# Designing a minibinder against a phosphoadenosine phosphosulphate reductase domain

The target is a phosphoadenosine phosphosulphate reductase domain-containing protein from Alteromonadaceae.

Target sequence: MHSMVDICSLNDKYNNVAGEDIIRSILAEAKKPIATSKFGPNAESFIKLLSKLSPTLPIIWIDVVFDNQAFRENMHSLRQRYQLNVITLCASLDEINKYESGKIPPYDSPAFSVFQKTLKVQPFERFLAEYRPDYWLTDIRQNESDARRELNIFDLKGTGTVKVAPFARDTSLKHTQYRQATKHFNDVCKPSLNLECGLHGL

Starting binder: MRFPITLYIEDEYVVIVIPNLDPSVKGFEVEVKLDGEPVASLPAGIKETEDARVERDENGNVVVYIKKEAFRRSNIEIEARPIKA

Predicted structure:
Amino acid sequence: MHSMVDICSLNDKYNNVAGEDIIRSILAEAKKPIATSKFGPNAESFIKLLSKLSPTLPIIWIDVVFDNQAFRENMHSLRQRYQLNVITLCASLDEINKYESGKIPPYDSPAFSVFQKTLKVQPFERFLAEYRPDYWLTDIRQNESDARRELNIFDLKGTGTVKVAPFARDTSLKHTQYRQATKHFNDVCKPSLNLECGLHGL
Amino acid sequence: MRFPITLYIEDEYVVIVIPNLDPSVKGFEVEVKLDGEPVASLPAGIKETEDARVERDENGNVVVYIKKEAFRRSNIEIEARPIKA
């Protein structure tokens, strides 16, 4: 089990370590690791790296069911290409039945927050509470979250899981290509397909 | 060979669905182990436990039910062997 002192030590130890080497070190120690991915337009580099370093690593993809066909197609494509161990995680049938295709709440409405919590956040919270992974790898970066809040590489979650963002401080010049890929994906897909951001508040 | 699975949590169970996606496969022989101990199988063999069960649904999918407490406290292994045509 990790304490807050242990997390501070981990952040200090890995502050200047390349993200790939962080993943190698964590996977060598982990007994029950997972990763998550939304399988969005920019997911492939992280996915490819994970598949190289740990071919059997469970990668949790949360299927929000509605208006997410582009994400589902990309998930299946990458799963086949890299032979990934993907676990698709869904809300319960009762939760899903509260919503209809084509009637997803407006993105900027309070009802959208409830939609995202019900179909994405709560299923993942239940999974963490029951599965209890020791490490959770994610591809969150400073540029994908509130830039005014410093993003730590390691965070201790309430269930005892250590969330690991190996690329949290990556400021590489690929930023322009990343933004262009995200823009194209959003132009082809409905805005509701951008449902990933709720997970990283956990 | 890793199987695509869908997992959801409902009531007191973690439910794991293994879809039968290969038309050359008639079904699966399945064994569920918790901490290395067999606790459920398809076809049903020895003593059924309260911690887990395995069923085949109407569409030929394998459905594994594991009690939440057992899922949380145990290492879980599911072995599925395809039965070819």

All structures and effects described here come from computational prediction of the interface, not from measurement.

## The binder's first strand and helix

The first design makes the binder substitution I9V, which is computed to be unfavorable. In the parent sequence, I9 rests against target R126 and E130, whereas the variant cannot be placed on the target with confidence. Valine is one carbon shorter and may not reach this helical surface.

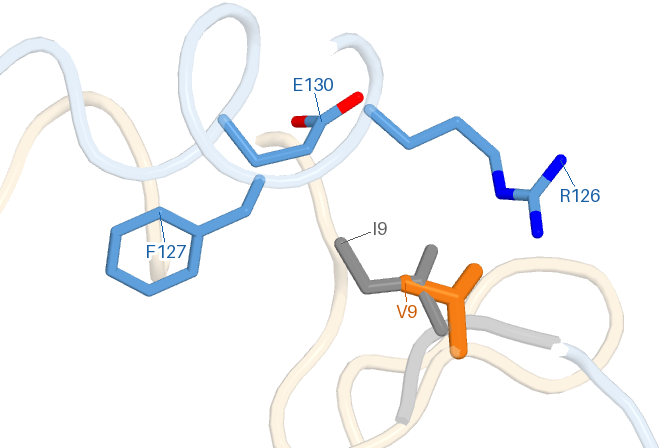
I9V is overlaid on the parent pose near target R126, F127 and E130, with the old side chain gray, the new one orange and target residues blue. In every panel, a dashed line is a polar contact in that particular model; a bond that most other predictions lack is treated as absent in the text.

R2Q+Y8E+K68Q is also computed to be unfavorable. Binder R2 lies against target T56 and N85, Y8 grazes target C90, and K68 leans on target E130. With two positive charges removed and a negative one added, no reliable pose emerges, though the cause cannot be assigned to one substitution.

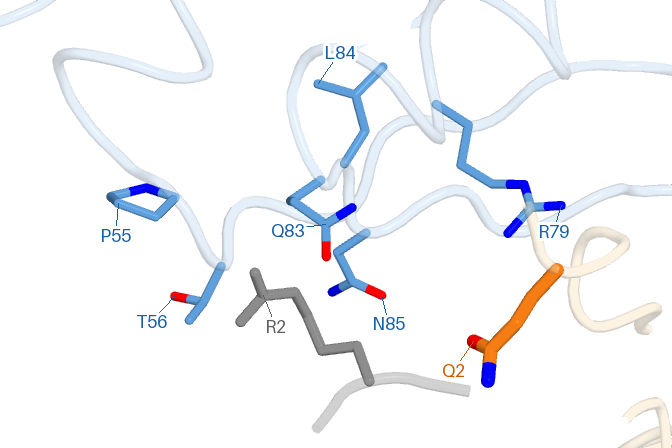
R2Q is superimposed on the parent pose near target T56, R79 and N85.

The computed effect of R2K+I5T+L7A is unfavorable. Binder I5 and L7 pair through their backbones with target T88 and C90, while I5 touches target I87 and L7 covers I87, L89 and F127. The variant's placement is uncertain, plausibly because threonine and alanine offer this hydrophobic patch less nonpolar surface.

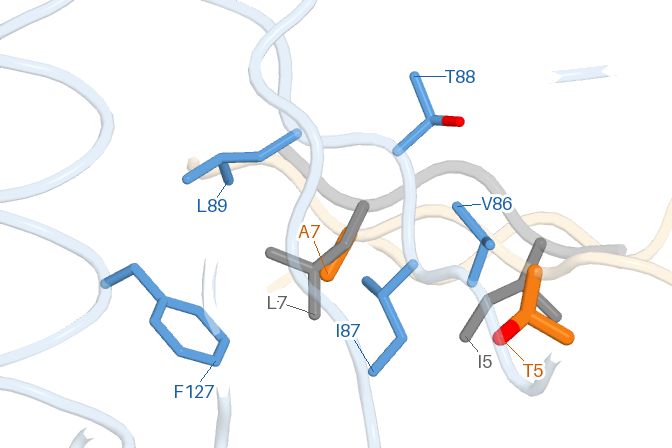
L7A and I5T are laid onto the parent pose beside target I87, T88, L89 and F127.

For P4D+K68R+R72T, the computed result is unfavorable, with no dependable complex. In the parent, binder P4 touches target R79, and binder R72 forms a salt bridge with target E130 and a hydrogen bond to the backbone of A129. Threonine cannot supply that salt bridge, although the other substitutions may also contribute.

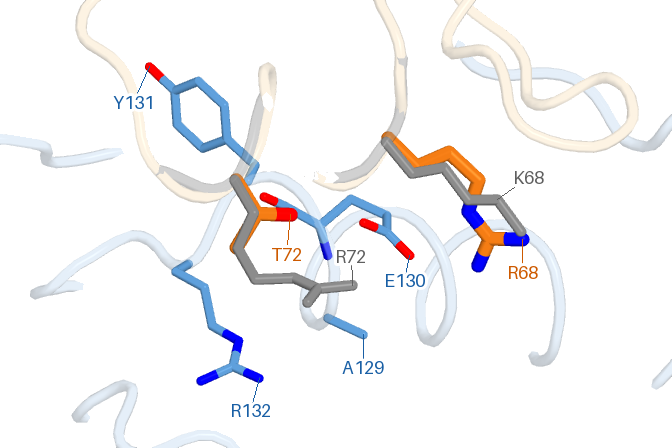
R72T and K68R are overlaid on the parent pose near target A129, E130 and R132.

I5S+L7H+K68S is computed to be unfavorable. It puts polar side chains over the target's hydrophobic I87, L89 and F127 and removes the binder's positive charge at position 68, beside target E130. Either change could explain why the binder no longer settles into a clear position.

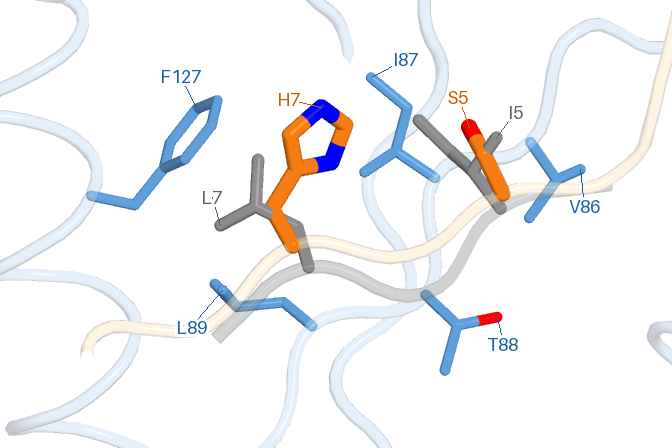
L7H and I5S are superimposed on the parent pose beside target I87, L89 and F127.

On its own, K68Y is computed to be unfavorable. The parent lysine lies along target E130, but the tyrosine variant has no trustworthy pose. A flexible, positive side chain seems to suit this acidic neighbor better than a neutral ring.

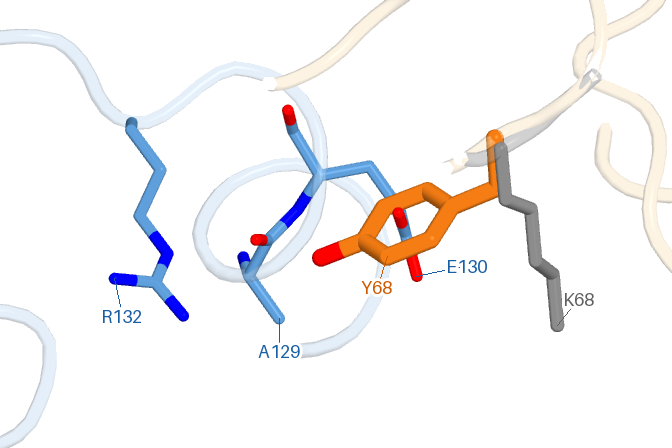
K68Y is laid onto the parent pose near target A129, E130 and R132.

The single substitution L7Q comes out unfavorable in the computation, and the binder's position becomes uncertain. Glutamine is close to leucine in size, but it brings a polar amide to where leucine meets target I87, L89 and F127. This suggests that the pairing between binder and target strands needs hydrophobic support.

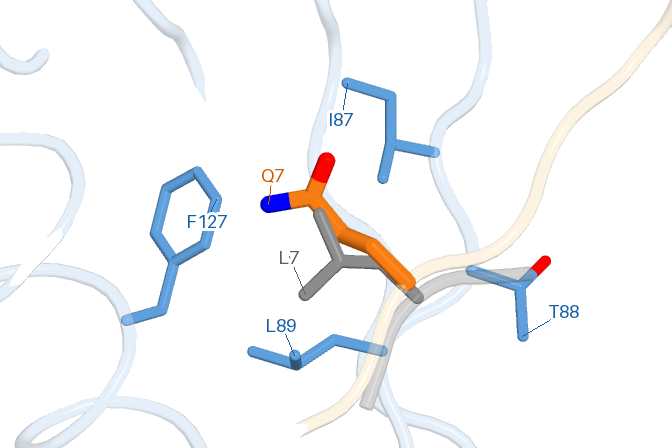
L7Q is overlaid on the parent pose beside target I87, L89 and F127.

T6S+L7V+R72D is computed to be unfavorable and yields no convincing complex. Binder T6 only brushes target T88 and C90, so the likelier causes are the shorter side chain at position 7 and the aspartate at 72, which could repel target E130. The parent remains the starting sequence.

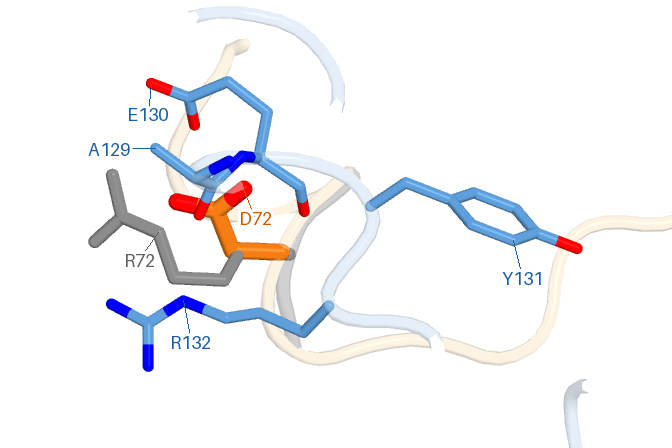
R72D is superimposed on the parent pose near target E130, Y131 and R132.

## Around the contact surface

P19R is computed to be favorable and enters the parent sequence. Neither proline nor arginine at this position in the binder's second strand keeps steady contact with the target. Elsewhere, binder T6 settles against target T88, while I5 loses its packing on target I87 and binder R72 loses its hydrogen bond to target A129. These contacts do not explain the gain.

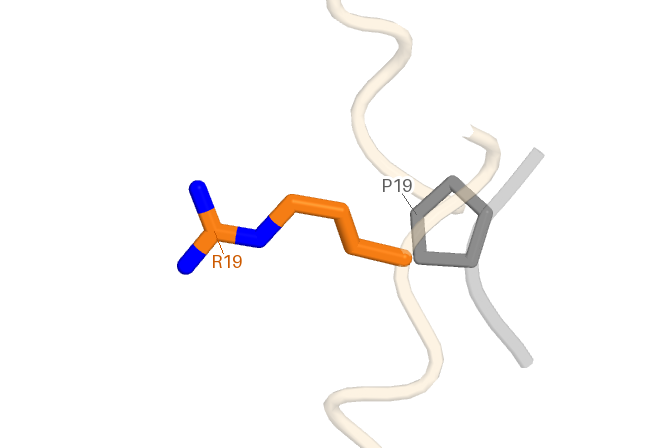
P19R is shown with no target residue close enough to draw.

The pair F3Y+V15A is computed to be favorable as well and is carried forward. Neither position touches the target consistently before or after, and binder I9 even loses contact with target F127 and E130. An indirect effect on the binder's own sheet is possible, but the contacts offer no explanation.

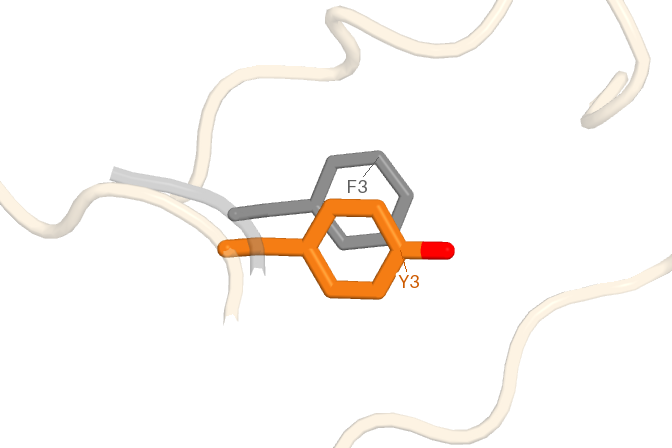
F3Y is shown without target residues, as none lies near enough.

## The strand pairing and the surface around target E130

Against this updated parent, I5T+T6E+F71W is computed to be unfavorable. Binder T5 keeps the backbone pairing and adds a hydrogen bond with target T88, and W71 reaches target F127 as well as the E130 and Y131 that F71 touches. Binder E6, however, retains only target C90 and gives up T88. Added contacts evidently do not guarantee a better design, and the individual effects remain unresolved.

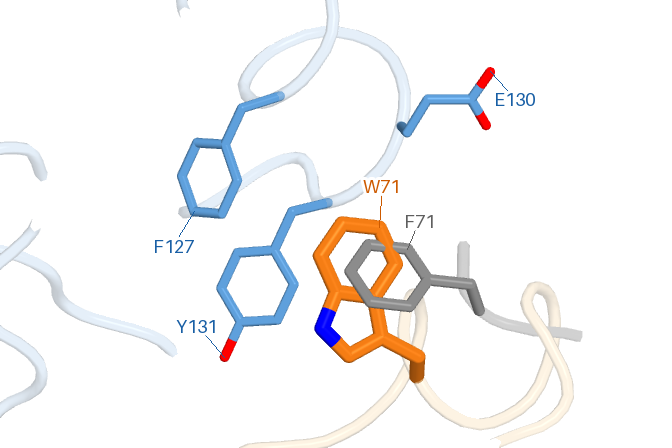
F71W is shown beside target F127, E130 and Y131.

The computed effect of E10Y is unfavorable. In its binder loop, E10 skims target S92, whereas tyrosine finds no lasting partner. Binder I9 regains target F127, but T6 loses target C90, so the ring may disturb the neighboring strand without adding contact of its own.

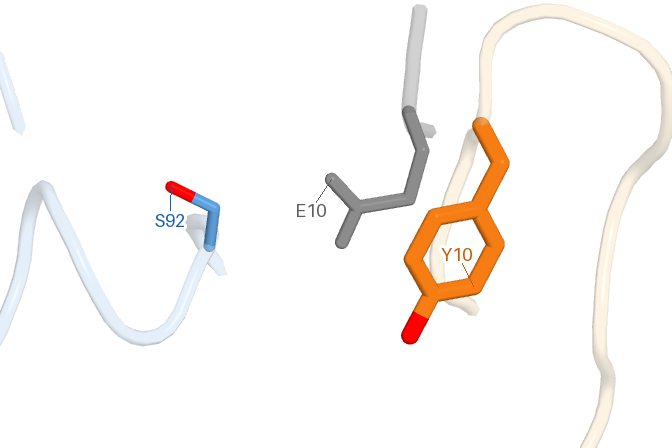
E10Y is shown near target S92.

P4E+K68R+R81K is computed to be favorable and gives the new parent sequence. Binder P4 makes only glancing contact with target R79. In a shifted pose, E4 forms a salt bridge with the target's R72, hydrogen-bonds to target T88 and packs against H76 and T88, despite the like charge of target D63 nearby. Binder R68 keeps the salt bridge to target E130 that lysine makes, and position 81 stays off the interface.

Binder Y3 also gains a backbone hydrogen bond with target R79, and I9 again touches target F127 and E130. The glutamate is a plausible source of the benefit, but this design does not isolate it.

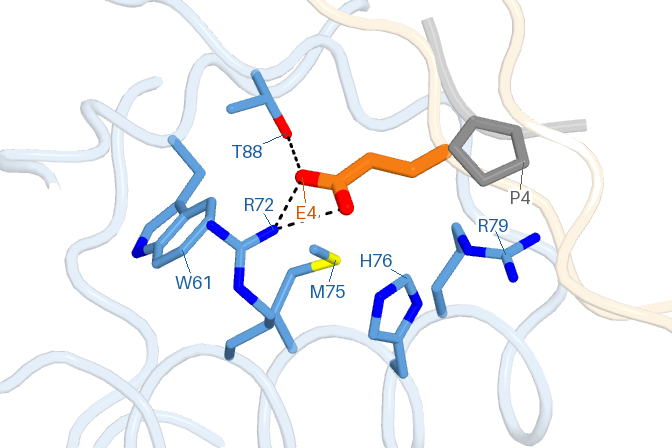
P4E is shown among target residues including R72, H76, R79 and T88.

T6E+L7V+R72K is computed to be strongly unfavorable. Binder E6 still touches target T88 and C90, and V7 preserves the backbone pairing, but valine falls short of target F127. Binder K72 keeps a backbone hydrogen bond with target R132, yet loses arginine's packing on that residue and its salt bridge to E130. Weakening the hydrophobic patch and the charge pairing together may account for the large drop.

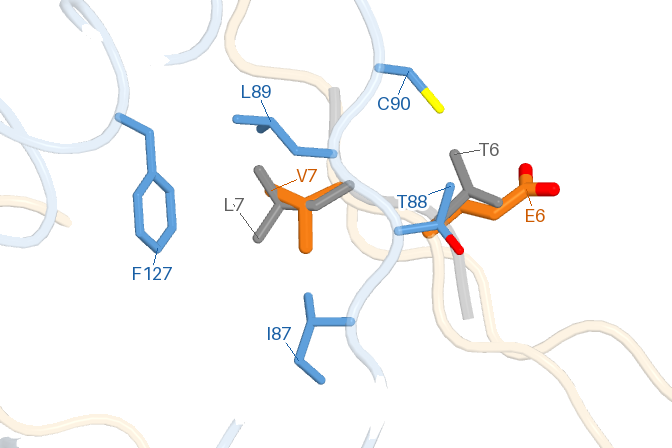
L7V and T6E are shown beside target I87, T88, L89, C90 and F127.

The reversion R68K is computed to be unfavorable, so arginine stays. Both residues pack on target E130 and form a salt bridge with it. With lysine, however, binder T6 loses target C90, I9 loses E130, and binder R19 comes near the like-charged R72 of the target. Arginine's longer reach and broader charged group may hold the binder in a better orientation.

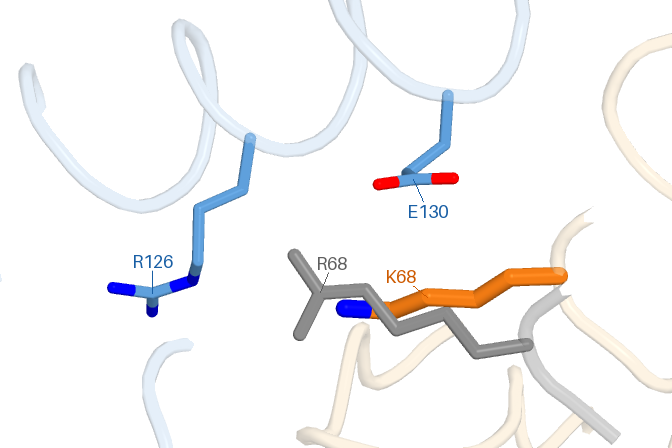
R68K is shown near target R126 and E130.

## The interface as a whole

The best design carries F3Y+P4E+V15A+P19R+K68R+R81K. It is computed to be far more favorable than the starting sequence, and its interface is predicted with confidence.

Final binder: MRYEITLYIEDEYVAIVIRNLDPSVKGFEVEVKLDGEPVASLPAGIKETEDARVERDENGNVVVYIKREAFRRSNIEIEAKPIKA

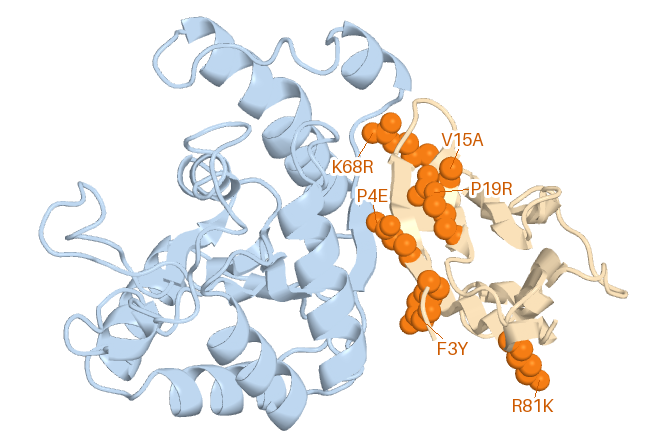
The final complex shows the target in pale blue, the binder in pale orange and the substituted side chains as orange spheres.

The predictions favor a binder strand that pairs with target T88 and C90 through positions 5 and 7. Leucine at 7 covers target I87, L89 and F127, and isoleucine at 9 reaches R126, F127 and E130. The best design also keeps I5 and T6 along this strand and places a glutamate at 4 against target R72, H76 and T88, although these three are tested only in combinations.

On the binder's helix, the predictions favor positive side chains facing target E130: arginine over lysine at 68 and, on evidence from combined substitutions, arginine at 72. Between them, F71 lies against target E130 and Y131. They argue against polar or smaller residues at 7, valine at 9, tyrosine at 10 or 68, and combinations that remove the salt bridge from binder R72 to target E130.